Changes to a minibinder against acylphosphatase

The target is acylphosphatase from a Gammaproteobacteria bacterium.

Target sequence: MCRRCLVSGRVQGVFFRASTQARAQELGVSGYARNLPDGRVEVLACGAETQVAALCDWLWRGPTYAKVEQVRCEPVDVAPPDTFTTT

Starting minibinder sequence: SREERERREFERFVRRKVPEMKRLAEELVRLDPEARAGTEEMFRIVARMARLGENSARARAAGYSVIEAFIEDLRRLIPEAEAKLRQ

Predicted structure:
Amino acid sequence: MCRRCLVSGRVQGVFFRASTQARAQELGVSGYARNLPDGRVEVLACGAETQVAALCDWLWRGPTYAKVEQVRCEPVDVAPPDTFTTT
Amino acid sequence: SREERERREFERFVRRKVPEMKRLAEELVRLDPEARAGTEEMFRIVARMARLGENSARARAAGYSVIEAFIEDLRRLIPEAEAKLRQ
Repeated sequence: MCRRCLVSGRVQGVFFRASTQARAQELGVSGYARNLPDGRVEVLACGAETQVAALCDWLWRGPTYAKVEQVRCEPVDVAPPDTFTTT
Repeated sequence: SREERERREFERFVRRKVPEMKRLAEELVRLDPEARAGTEEMFRIVARMARLGENSARARAAGYSVIEAFIEDLRRLIPEAEAKLRQ
């Protein structure tokens, strides 16, 4: 299953993408994390429902240097990628 | 073998990037001491990815991505911290 999440707050340039990559590796979740032009971080999370839910829950906290204000996740019907990347 | 070559390439990459990460992180912490915990968190993550990369091509791919994203964020944060001090 896949979810697309939009993370708002002080979330770009705070090691968010790198930390998400590492957490996704621990959970066995594929997808990506990327900075959006509007200042949000987009995360695609694909994998087993429980692991995807765990990554989405973690996004509310983020890395220590981040200040997460909002996370909005929705299911998406896309082919799961093989790996988790940052862009 | 191909696996041994890929392991050695990853090890060289990490060894090359560690001094750059340390220099940038030290500069950022000098400008913004509140960043210390976040940079220390990221160095623990990098160390874990380096260890896992000894035996996993998947972990090496994640490690490349984590390190590149960490450096990109450090490079963005330093001028922002400098600008904040001038205000």

However plausible, the structures and binding effects described here are predictions, not measurements.

Trial 1 makes the change G38K, following which the complex shows impaired predicted binding. In helix 2, lysine rests against target F15 and Y65, which glycine only grazed, but binder E41 loses its hydrogen bonds to target T64. The starting design remains the template, the best design so far.

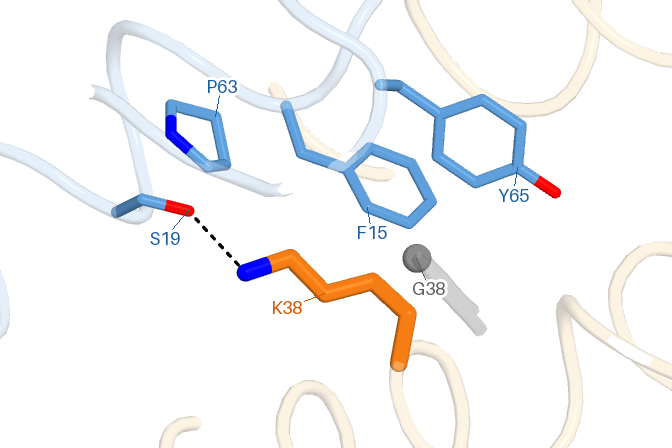
G38K near target F15, S19, P63 and Y65, with the old side chain gray, the new one orange and target residues blue. Only one of the repeated predictions is pictured each time, with dashes for its possible hydrogen bonds; a bond that most other predictions lack is treated as absent in the text.

In trial 2, the M49F variant's computed affinity improves over the template. This helix 2 position keeps its contact with target Q25 and adds A22, suggesting that a broad ring covers the target helix better than flexible methionine does. M49F is carried forward.

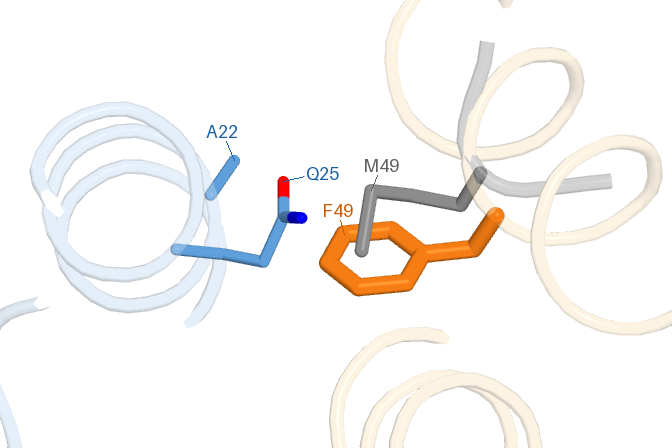
M49F beside target A22 and Q25.

In trial 3, the binder bearing D32L, A35G and I45F is predicted to engage the target far less tightly than the template does. Binder loop residue 32 trades its hydrogen bond to target Y65 for packing, while G35 bonds to that tyrosine through its backbone. Binder F45 keeps target A22 but loses S19, and binder F49 leaves A22, perhaps crowded out. The changes cannot be judged separately, and all are dropped.

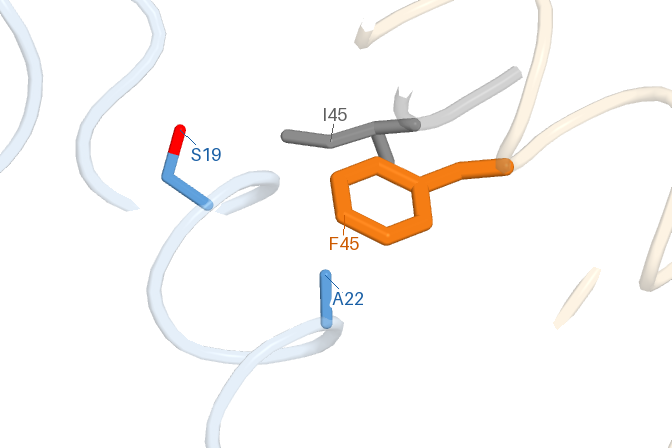
I45F beside target S19 and A22.

Following G38K and R58L in trial 4, the complex shows improved predicted binding. Binder K38 lies against target Y65, again with loss of the bonds to T64, while position 58 in helix 3 shifts from target T83 to D82. G38K alone was unfavorable, so leucine may be helping, but the template now also contains F49. Both changes are kept.

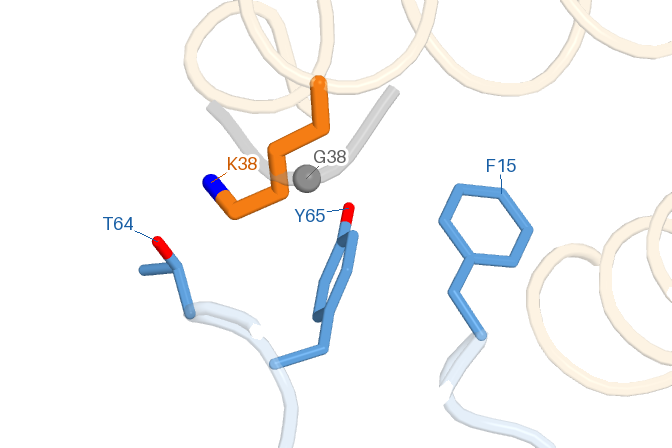
G38K near target F15, T64 and Y65.

In trial 5, the computed affinity of the variant with K38T and L58F declines sharply relative to the template. The shorter threonine meets target F15 instead of Y65, and the bulky phenylalanine meets target T83 instead of D82. Binder R48 and L52 also lose contacts with target Q25. Either change could be responsible, and neither is kept.

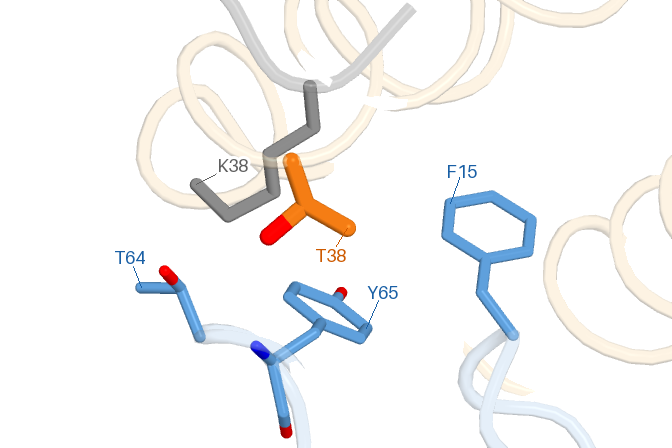
K38T near target F15, T64 and Y65.

In trial 6, the binder bearing V66I is expected to engage the target much less tightly than the template does. In helix 3, valine sits against target A18 and Q21. Isoleucine adds just one carbon, yet the variant cannot be placed reliably on the target, so there are no new contacts to interpret. The template keeps valine.

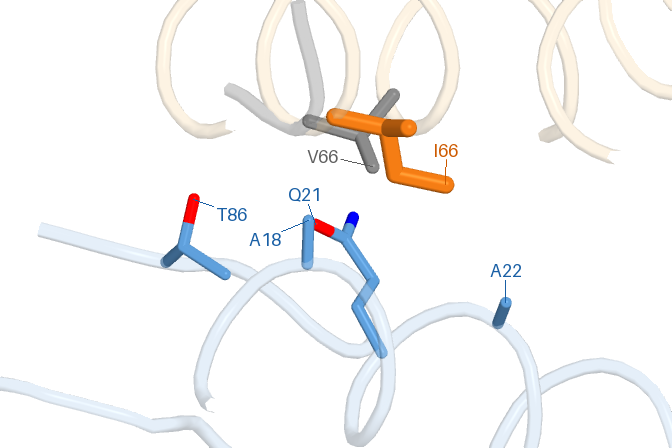
V66I with target A18, Q21, A22 and T86.

Following M21L, L58E and V66I in trial 7, the complex shows severely impaired predicted binding. Binder position 21, in helix 1, has no lasting target contact before or after. Binder I66 touches target Q21 and A22, giving up A18, while binder E58 leaves target D82 for Q25, possibly because the two acids repel. All three changes are discarded.

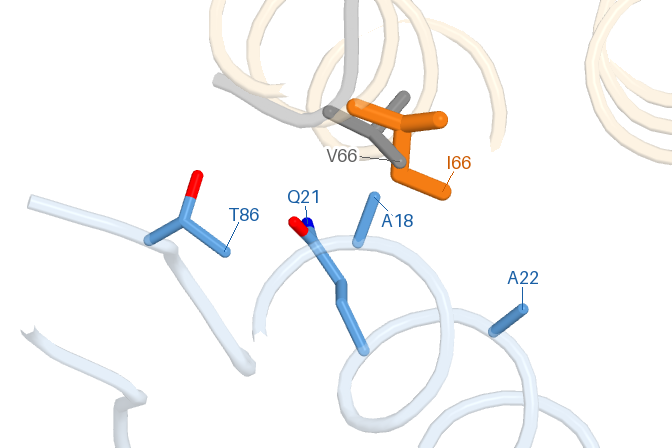
V66I near target A18, Q21, A22 and T86.

In trial 8, the E3D variant's modelled affinity improves over the template. Neither acid makes a persistent target contact from this spot in helix 1, and binder D32 and A35 lose their hold on target Y65. The contacts do not explain the gain. E3D joins the template.

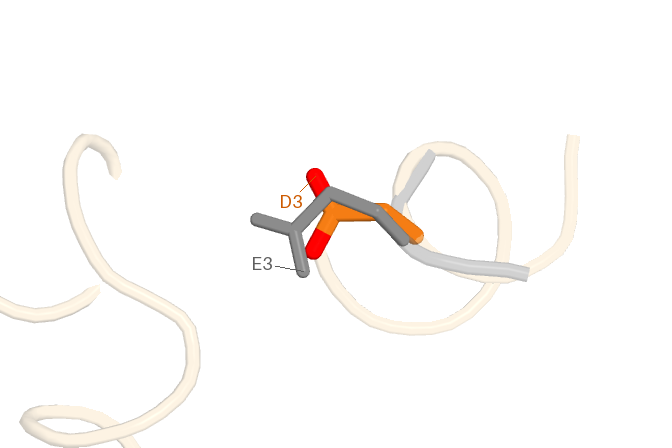
E3D, with no target residue close enough to draw.

In trial 9, the binder bearing L58R is predicted to engage the target far less tightly than the template does. Leucine, now against target T83, gives way to an arginine that only skims D82 and T83. Binder K38 also moves from target T64 and Y65 to F15. In this setting, packing seems to be worth more than a positive charge near target D82. The template is unchanged.

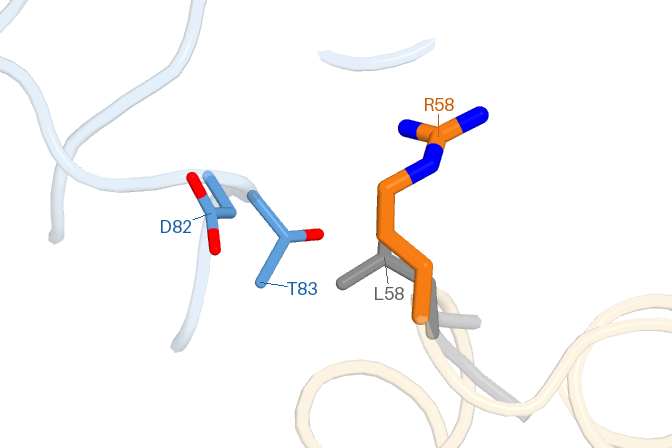
L58R beside target D82 and T83.

Following K38T, L52E and R76I in trial 10, the complex shows impaired predicted binding. Binder T38 retains target Y65 but swaps T64 for F15. Further along helix 2, E52 hydrogen-bonds to target Q25 where leucine had packed. In helix 3, I76 touches only target G13, whereas arginine also reached Q12. No single cause can be picked out, and none of the changes is kept.

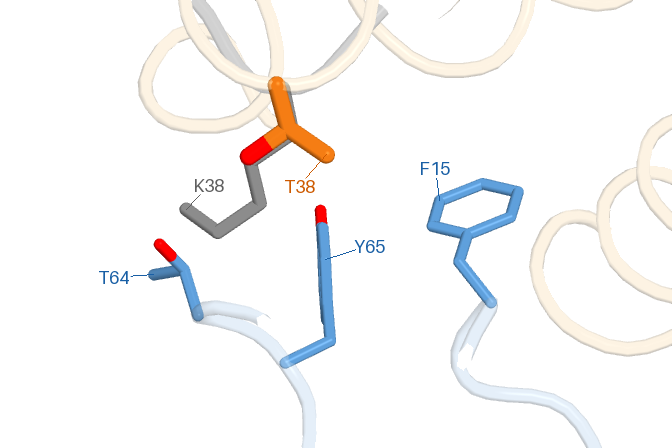
K38T with target F15, T64 and Y65.

In trial 11, the R48Y variant's computed affinity falls far below the template's. From helix 2, arginine forms a salt bridge with target E26 and a hydrogen bond with Q25. Uncharged tyrosine merely leans on Q25, so the lost polar pairing is the likely cause. R48 stays.

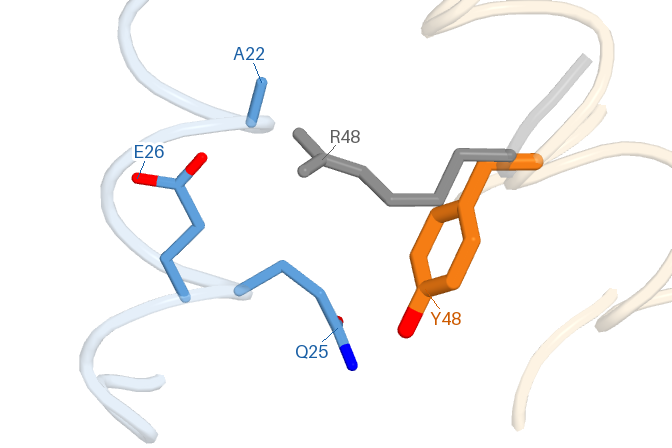
R48Y near target A22, Q25 and E26.

In trial 12, the binder bearing L58R, V66I and A69L is predicted to engage the target more tightly than the template does. All three lie in helix 3. Binder L69 spans target R17, A18 and T86, where alanine reached only T86. Binder I66 shifts from target A18 to A22 while holding Q21, and binder R58 meets target Q25 and hydrogen-bonds to the D82 backbone. Binder E41 also regains its bonds to target T64. L58R and V66I were each very unfavorable alone, so the changes appear interdependent, perhaps with leucine covering the A18 surface that isoleucine vacates. All three are carried forward.

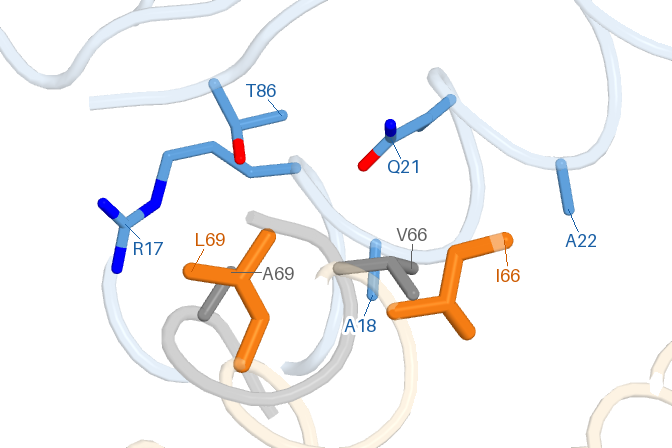
A69L and V66I with target R17, A18, Q21, A22 and T86.

Following L77I in trial 13, the complex shows greatly impaired predicted binding. This helix 3 position still touches target F15 and Y65 and even adds G13, so lost contacts do not account for the result. Isoleucine branches closer to the backbone and may fit less comfortably. L77 stays.

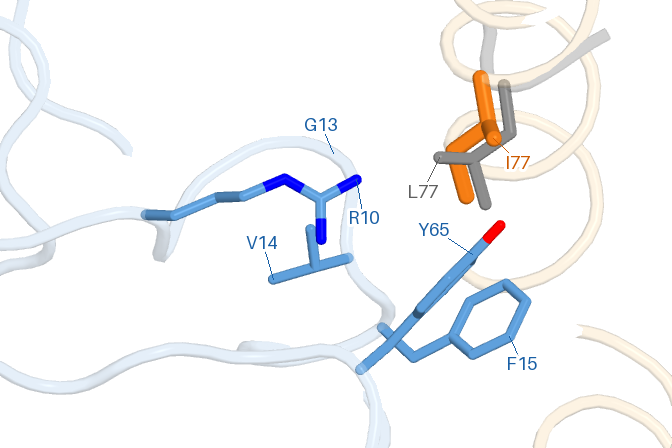
L77I near target R10, G13, V14, F15 and Y65.

In trial 14, the modelled affinity of the variant with K38G, I66V and F70L declines steeply relative to the template. Glycine gives up lysine's packing against target T64 and Y65, and valine loses target A22. Leucine still meets target F15 and A18, but without an aromatic ring. All three side chains shrink, which may loosen the interface, and none is adopted.

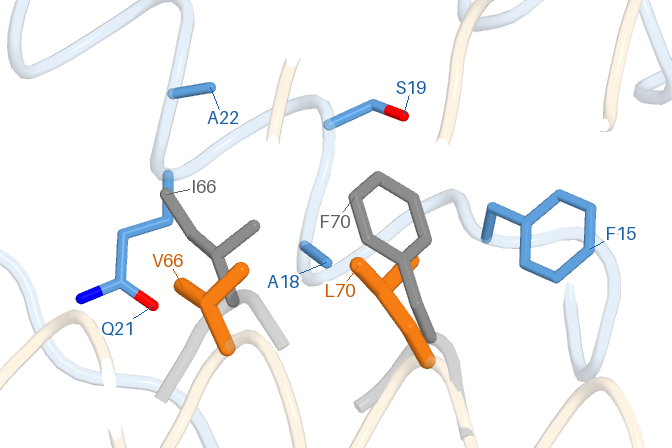
F70L and I66V with target F15, A18, S19, Q21 and A22.

In trial 15, the binder bearing K38A is expected to engage the target about as tightly as the template does. Alanine touches target F15 and Y65 in place of T64 and Y65, with both gains and losses elsewhere. Lysine's length and charge thus seem dispensable here, although the template retains it.

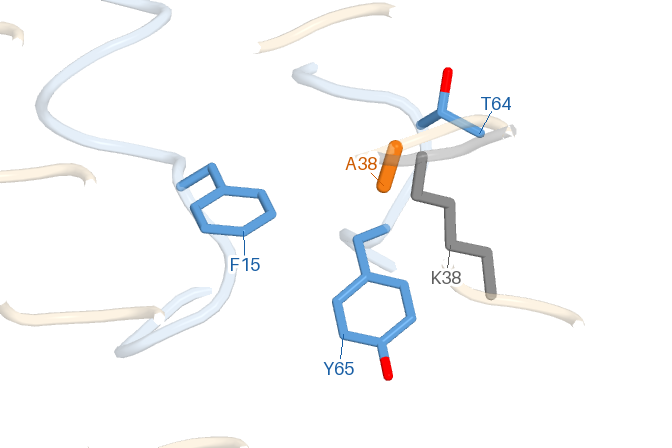
K38A near target F15, T64 and Y65.

Following R76Q in trial 16, the complex shows strongly impaired predicted binding. Binder R76 sits near the like-charged target R17, and neutral glutamine removes that apparent repulsion but finds no stable partner. Binder L28 and A35 also lose target Y65, and binder K38 loses target T64. The effect may be indirect, as the local contacts do not explain it. R76 stays.

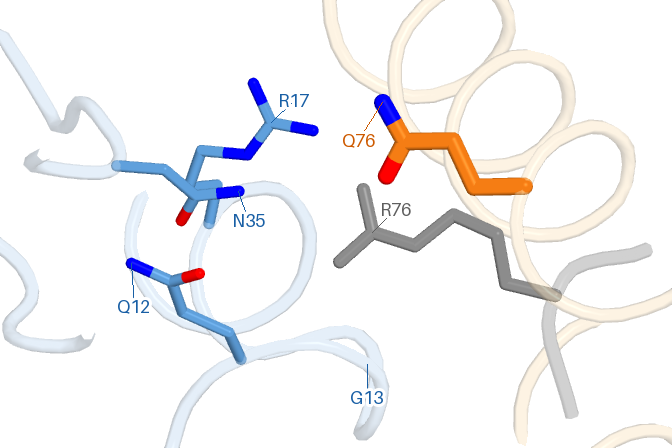
R76Q near target Q12, G13, R17 and N35.

The best design overall comes from trial 12 and is predicted to bind far better than the starting design. It carries E3D, G38K, M49F, V66I and A69L, with position 58 back at arginine.

Final sequence: SRDERERREFERFVRRKVPEMKRLAEELVRLDPEARAKTEEMFRIVARFARLGENSARARAAGYSIIELFIEDLRRLIPEAEAKLRQ

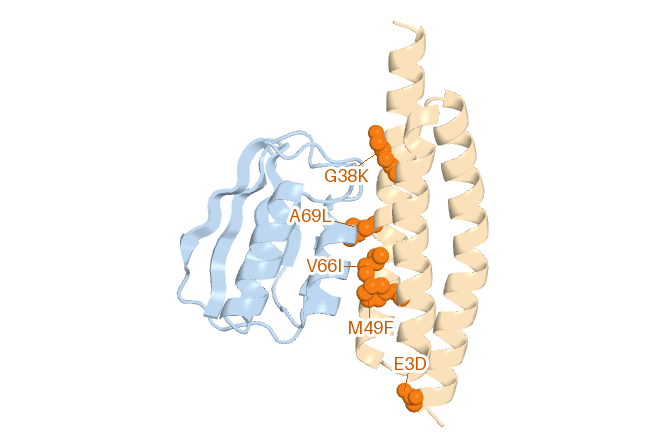
The final complex, with the target pale blue, the binder pale orange and side chains that differ from the start as orange spheres.

The predictions favor a hydrophobic cover over target F15 and Y65, supplied by binder L28, A35, M42, F70, L74 and L77. Along the target helix from R17 to Q25, they favor an aromatic ring at binder position 49 and aliphatic I66 and L69 in combination with R58. Polar contacts complete the modelled interface: binder E72 and D73 pair with target R17, binder R48 with target E26 and binder E80 with target R10, while binder E41 hydrogen-bonds to target T64 and binder S65 to target Q21 and T86.

In the final binder, position 38 accepts lysine or alanine about equally. The predictions disfavor tyrosine for R48, glutamine for R76 and isoleucine for L77, as well as V66I or L58R made alone while position 69 is still alanine.